A site made of exposed strands, short stretches of helix and long loops asks a binder to satisfy backbone hydrogen bonds while covering hydrophobic patches scattered among charges. A bacterial BFN domain-containing protein posed this problem to a 92-residue minibinder. All structures and effects described here were computed, not measured.

Target: MRIQMELARILIRELNPAQLIELREVGVDAAHARSFPILIGIAEAIAIDRRLSGVEIGRPMTHDLLANTIEQLGASLDSIAITEIIDGTFYALLNLTDNTGRQIDIDARPSDAIALGIAGDVPIFVDESVIAHATLPPMDGFGRPEDFES

Starting binder: DFDFLIRLFKALYLLLDDEKARNELAEAFEKLFNEALKDSDLDDEEKEFELERYKYFAKVFRKFYDNNNDGDGFRVWDKDNGRWYYRRRRRQ

Predicted complex (target, then binder):
Amino acid sequence: MRIQMELARILIRELNPAQLIELREVGVDAAHARSFPILIGIAEAIAIDRRLSGVEIGRPMTHDLLANTIEQLGASLDSIAITEIIDGTFYALLNLTDNTGRQIDIDARPSDAIALGIAGDVPIFVDESVIAHATLPPMDGFGRPEDFES
Amino acid sequence: DFDFLIRLFKALYLLLDDEKARNELAEAFEKLFNEALKDSDLDDEEKEFELERYKYFAKVFRKFYDNNNDGDGFRVWDKDNGRWYYRRRRRQ
């Protein structure tokens, strides 16, 4: 069973090789919404941030080029699915529909899928098994960066 | 309670400032977690699930919250606020 989630946070420590994004359950009261982190690289975090913020920087970056390519071929990115976590690695699919109505699923890293879909508010779905694996039960935001300041 | 052990690991890991001590704690805690699993009434699949869960969170703590001389804080974008802000890591 797949649960709709959203990109809730991006956490960047620029000199650190690893960065975090956080996905959060959609349509659930904040006290009960499940969330989990995904480790990504700095380049992937920047790509998500740039597409999220919509800042024009001149030449299209890789994910901008990919989005434009999909559009120019008459296809659409309908959704993203995060389907598995194996040895700490998340696996994702891009769910596309071409201009003839054929559905196409393409393997992608979650960071690339999110960077591609974030500008168009593409829905993100996460398999229940992934959520169960990656989520601690809510306990006053345990595991979130702000826990360190309280 | 395995969730408690994960929370305890986080708390102890983040109290240490020395990277070598943090790594030694992580190795010792993995052994402790394995011993706790052996003493549990979980079946083999449930034990594997909990161990992989622990390893996942330990990886997140070690990889992101590591004290690597880039300062005490980080930049955060938060969907609820729609803007970037800085968060200072709590000093121990």
């Amino acid at each position: 069973m797949r649960i709709q989630m959203e990109l809730a946070r991006i956490l960047i420590r620029e000199l650190n090789p690893a960065q975090l994004i956080e996905l959060r359950e959609v349509g659930v009261d904040a006290a009960h919404a499940r969330s989990f982190p995904i480790l990504i690289g700095i380049a992937e975090a920047i790509a998500i941030d740039r597409r999220l913020s919509g800042v024009e920087i001149g030449r299209p970056m890789t994910h901008d080029l990919l989005a434009n390519t999909i559009e120019q071929l008459g296809a659409s990115l309908d959704s993203i699915a995060i389907t598995e976590i194996i040895d700490g690695t998340f696996y994702a699919l891009l769910n596309l529909t071409d201009n003839t109505g054929r559905q196409i699923d393409i393997d992608a890293r979650p960071s690339d899928a999110i960077a591609l879909g974030i500008a168009g508010d593409v829905p993100i779905f996460v398999d229940e098994s992934v959520i169960a694996h990656a989520t601690l039960p809510p306990m006053d935001g345990f595991g979130r960066p702000e826990d360190f300041e309280s | 309670d395995f969730d408690f052990l994960i929370r305890l690991f986080k708390a102890l890991y983040l109290l240490l400032d020395d990277e070598k001590a943090r790594n030694e704690l992580a190795e010792a805690f993995e052994k402790l977690f394995n011993e706790a699993l052996k003493d549990s009434d979980l079946d083999d699949e449930e034990k594997e699930f909990e161990l992989e869960r622990y390893k996942y969170f330990a990886k997140v703590f070690r990889k992101f919250y590591d004290n690597n001389n880039d300062g005490d804080g980080f930049r955060v974008w938060d969907k609820d606020n729609g803007r970037w802000y800085y968060r200072r890591r709590r000093r121990q």

The first trial was F74W+K79H. Binder F74 lay against target R13, while binder K79 touched target E6 and A8. The variant showed unchanged predicted binding and was set aside. The tryptophan additionally reached target F148, and the histidine kept a backbone hydrogen bond to target A8, which presumably needed no particular side chain.

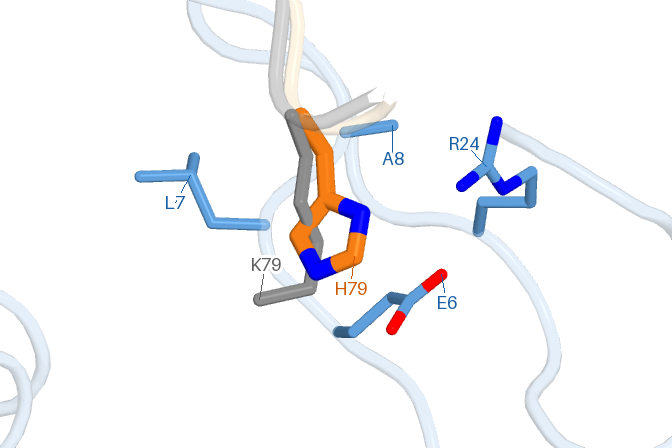
K79H beside target E6, A8 and R24, with the old side chain gray, the new one orange and target residues blue. The close-ups each come from a single predicted structure, whose polar contacts are dashed; the discussion ignores those that don't recur across predictions.

F57I+K59D altered two residues of the binder's third helix, which touched target A134 to L136 and L39, respectively. With these swaps, the binder was predicted to bind as before, and the starting design stayed. Isoleucine retained only target L136 and aspartate scarcely reached L39, suggesting that the lost contacts were dispensable.

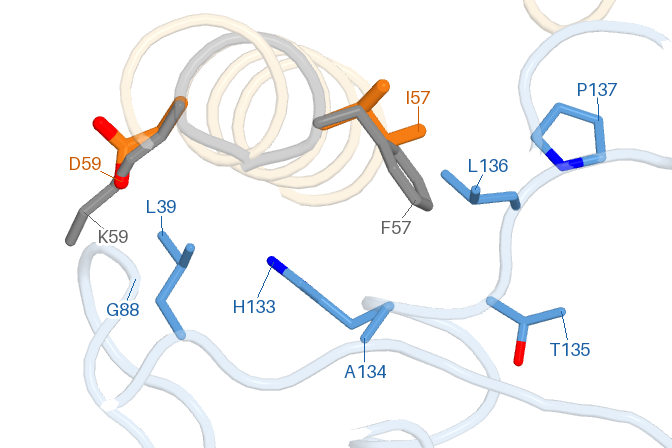
F57I+K59D with target L39 and A134 to L136.

R7K replaced a first-helix arginine that rested on target M139 and F142. The running best was outperformed in the prediction, and the swap was carried forward. Lysine lay against target P137 and M139, while binder R83 gained a salt bridge to target D49. The smaller cation may have fitted this loop better.

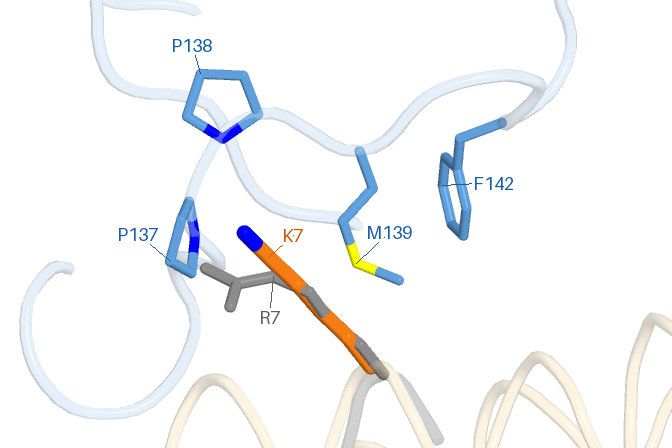
R7K with target P137, M139 and F142.

K79R+Y86R changed the loop lysine beside target E6 and A8 and a second-strand tyrosine touching target G143, R144 and F148. The variant showed poorer predicted binding and was dropped. Binder R79 formed a salt bridge with target E6 but approached target R24, and binder R86 found no lasting partner. Either charge repulsion or lost aromatic packing could have been responsible.

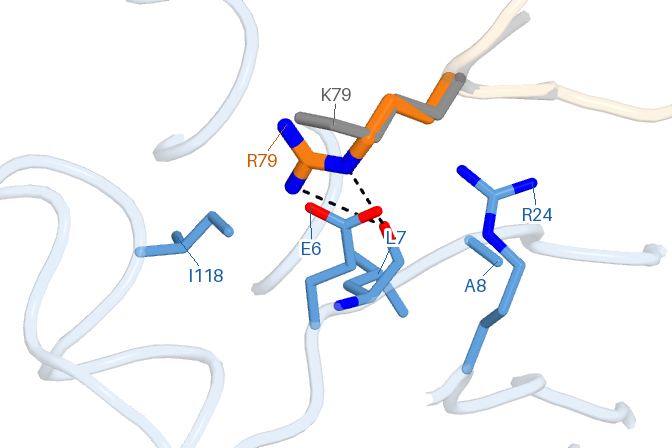
K79R with target E6, L7, A8 and R24.

D66R+N68M fell in a binder loop, where the aspartate made a backbone hydrogen bond to target R13 and the asparagine had no regular contact. The binder was predicted to bind more tightly, and both swaps were kept. The backbone bond persisted, and methionine settled against target R13. Its flexible, nonpolar chain plausibly suited the arginine's hydrocarbon stem, although neither swap was tested alone.

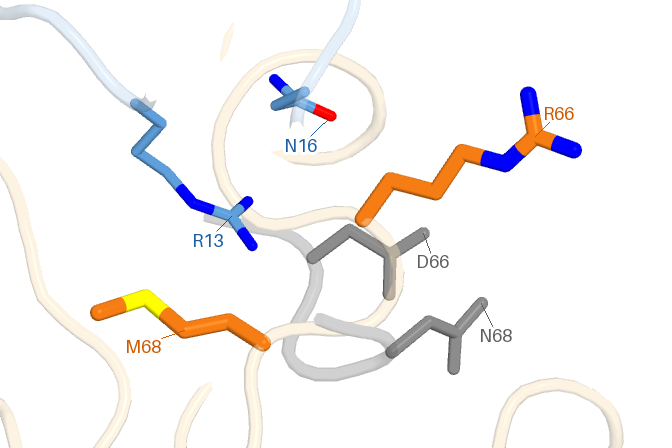
D66R+N68M with target R13 and N16.

F49L+N81T replaced a third-helix ring on target A132 and H133 and a loop asparagine on target P145. The running best was matched in predicted binding and remained in place. Leucine kept both of the ring's partners, so aromaticity seemed unnecessary there, while threonine lost hold of the proline.

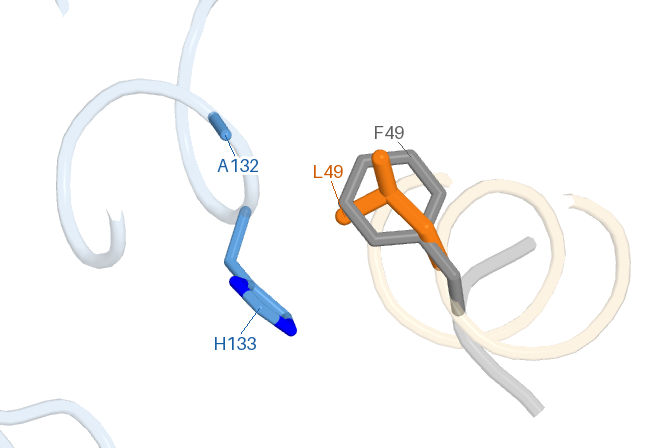
F49L with target A132 and H133.

F61S+Y65R changed two third-helix aromatics, the first without a persistent target contact and the second just grazing target R13. The variant showed far poorer predicted binding and was discarded. The arginine gained a backbone hydrogen bond to target R13, but binder F64 lost its bonds to target R13 and N16, and binder V60 left target L20. One or both rings may have supported the helix in its binding position.

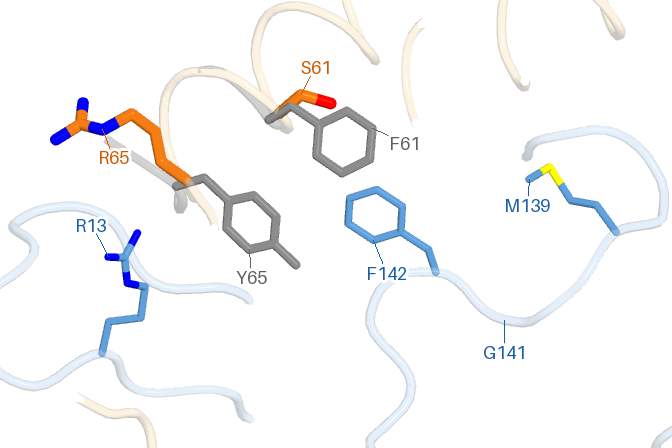
F61S+Y65R with target R13, M139 and F142.

In F64G+N67E, the third-helix phenylalanine had nestled among target L11, R13, Q19 and L20, whereas the loop asparagine only brushed R13. The binder was predicted to bind much more loosely, and the pair was rejected. Glycine kept only a backbone bond to target R13, and glutamate remained peripheral. Removing the ring probably left nonpolar surface uncovered, and glycine may also have loosened the helix.

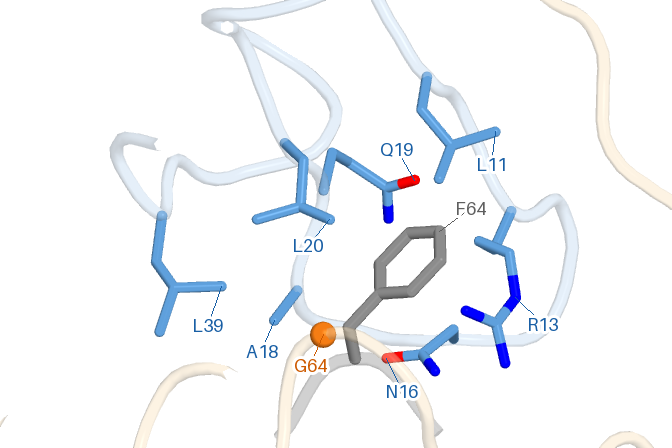
F64G with target L11, R13, Q19 and L20.

K7Y+D72N replaced the lysine then touching target P137 and a first-strand aspartate at the fringe of target R13. The running best remained the better predicted binder. Tyrosine covered target L136, P137 and M139 and hydrogen-bonded to the P137 backbone, while asparagine reached target L15. These added contacts did not explain the decline.

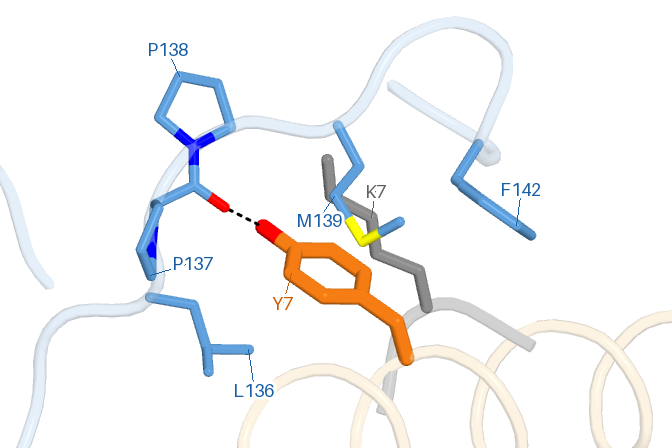
K7Y with target L136, P137 and M139.

R53A+W84S shortened a third-helix arginine, which touched target H133 and bonded to the T135 backbone, and a second-strand tryptophan then on target P145. Predicted binding was essentially unchanged, and neither swap was kept. Alanine met target L136, and serine had no stable contact. New packing elsewhere, including binder M68 on target F148, may have compensated.

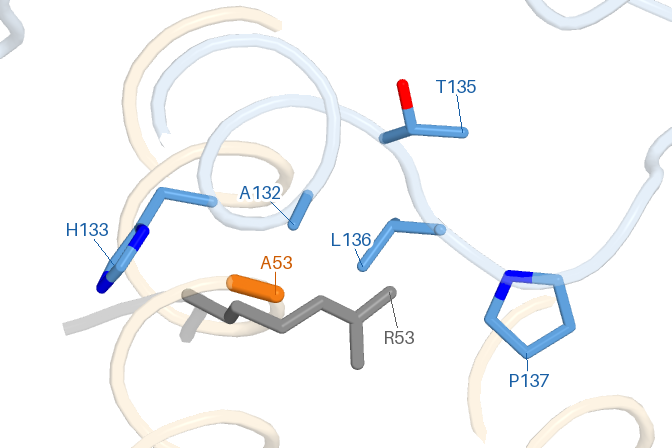
R53A with target H133, T135 and L136.

F74I exchanged a first-strand ring lying on target L11 and R13 for a branched aliphatic chain. The binder was expected to bind as before, so the running best stood. Isoleucine kept both partners and added target F148, suggesting that several hydrophobic shapes could serve here.

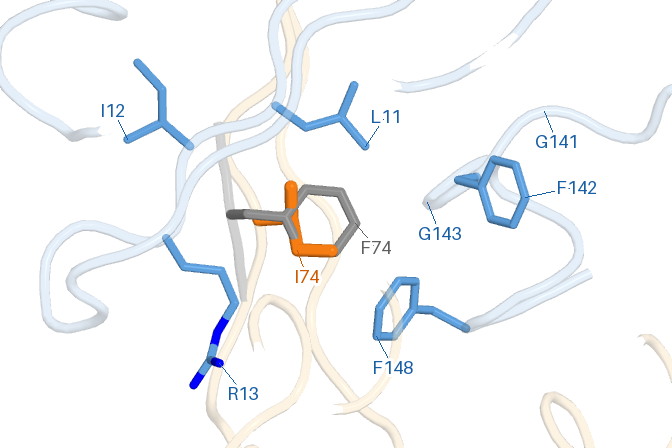
F74I with target L11, R13 and F148.

F74I+R87W combined that same swap with replacement of a second-strand arginine that had no consistent target contact. The running best was outperformed in predicted binding, and both swaps were carried forward. Tryptophan lay among target R9, L11, R144, P145, F148 and S150, spanning a strand and the C-terminal tail. Because F74I alone had been neutral, the broad indole ring probably supplied the gain, at least alongside isoleucine.

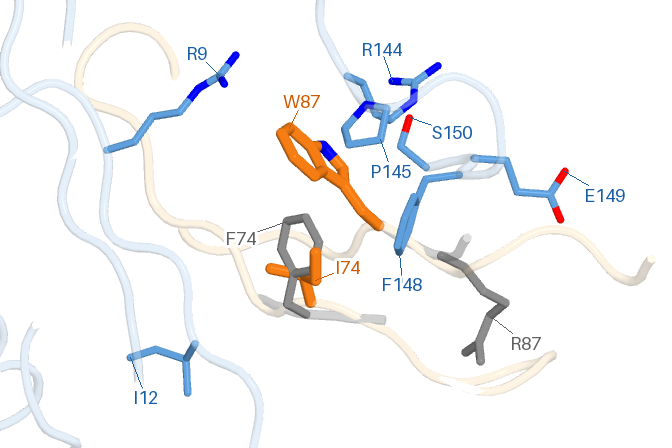
F74I+R87W with target R9, R144, P145, F148 and S150, the old binder laid onto the new pose.

K7I+K10V changed two first-helix lysines. By then binder K7 touched target L136 and M139 and bonded to the P137 backbone, while binder K10 skimmed target F142. The variant showed poorer predicted binding and was dropped. Isoleucine touched only target P137, and valine met M139. Two β-branched residues may have suited the helix poorly.

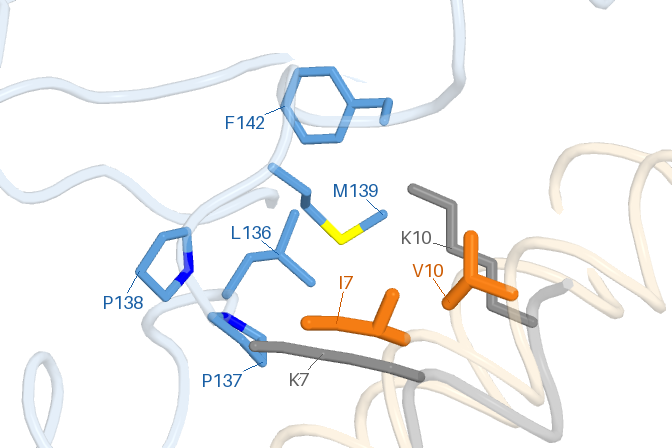
K7I+K10V with target L136, P137, M139 and F142.

K7P+K10L replaced the same lysines along the same target loop. With this pair, the binder was predicted to bind more loosely, so the lysines stayed. Both new residues touched target M139 and F142, but binder I6 lost target L136. Proline, which lacks a backbone amide hydrogen, may have distorted the helix.

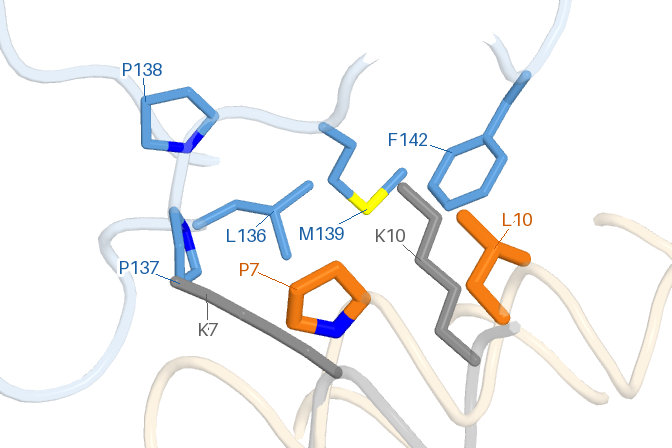
K7P+K10L with target L136, M139 and F142.

K7Y+D78E changed binder K7 again, together with a first-strand aspartate in glancing contact with target A8 and R9. The running best stayed ahead in predicted binding. Tyrosine bonded to the backbones of target P137 and M139, and glutamate lay against target R9. The third helix lost contacts with target L39, A132 and H133, which perhaps offset those gains.

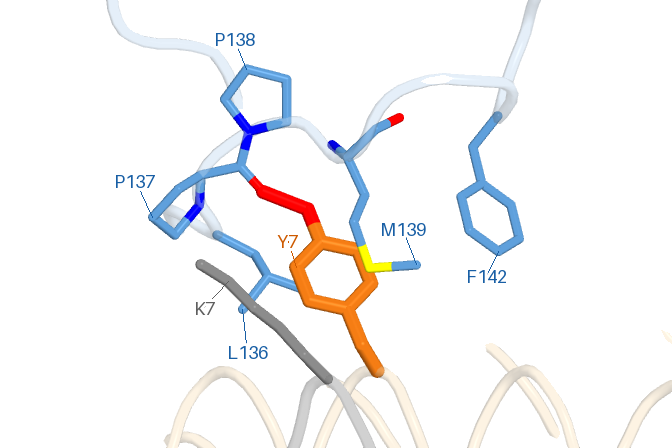
K7Y with the target loop from L136 to F142.

W84F+R89M altered the second strand, where the tryptophan now touched target I10, I12 and D49 and the arginine rested on target F148. The variant showed poorer predicted binding and was not kept. Phenylalanine shifted to target D49, L52 and S53, and methionine made no lasting contact. Since serine had been tolerated at binder position 84 in another pair, losing the arginine may have mattered, but neither swap was isolated.

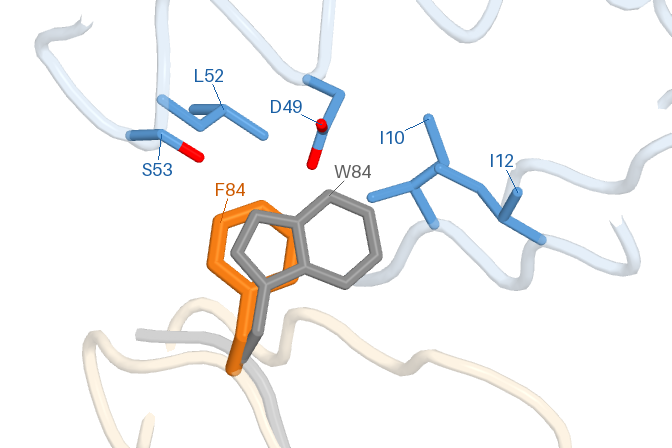
W84F with target I10, I12, D49, L52 and S53.

The best design overall carried R7K+D66R+N68M+F74I+R87W. It was predicted to bind far better than the start, with a confidently modelled interface.

Final binder: DFDFLIKLFKALYLLLDDEKARNELAEAFEKLFNEALKDSDLDDEEKEFELERYKYFAKVFRKFYRNMNDGDGIRVWDKDNGRWYYWRRRRQ

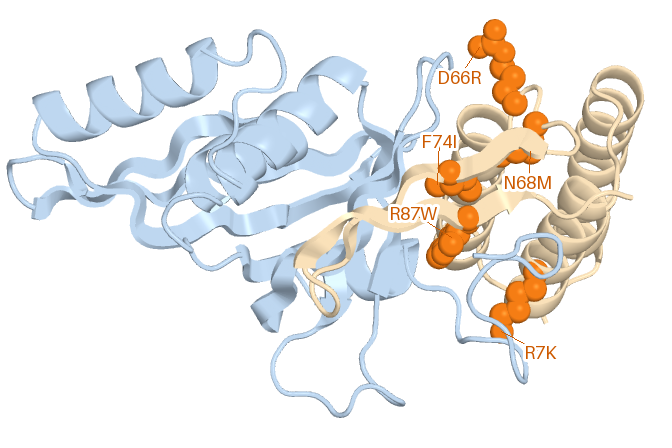
The final complex, with the target pale blue, the binder pale orange and side chains that differ from the start as orange spheres.

The predictions favored a binder that laid hydrophobic side chains over a framework of backbone hydrogen bonds. On its third helix, F64 covered the patch around target L11 and L20. Binder Y56 and V60 covered target P37, and binder R75 and W77 paired with the backbone of target I12 and I10, though these four binder residues were never varied. The preferred additions were a broad aromatic at binder position 87, lysine at 7, and arginine at 66 together with methionine at 68. Binder positions 49, 57 and 74 accepted aliphatic residues in place of rings.

The changes to avoid, all tested in pairs, were chiefly those that stripped the ring from binder F64 or from F61 and Y65 together. The predictions also went against pairs that replaced binder K7 with tyrosine, isoleucine or proline, or that removed binder Y86 or R89 from the target's tail. Extra contacts alone were no assurance of tighter predicted binding.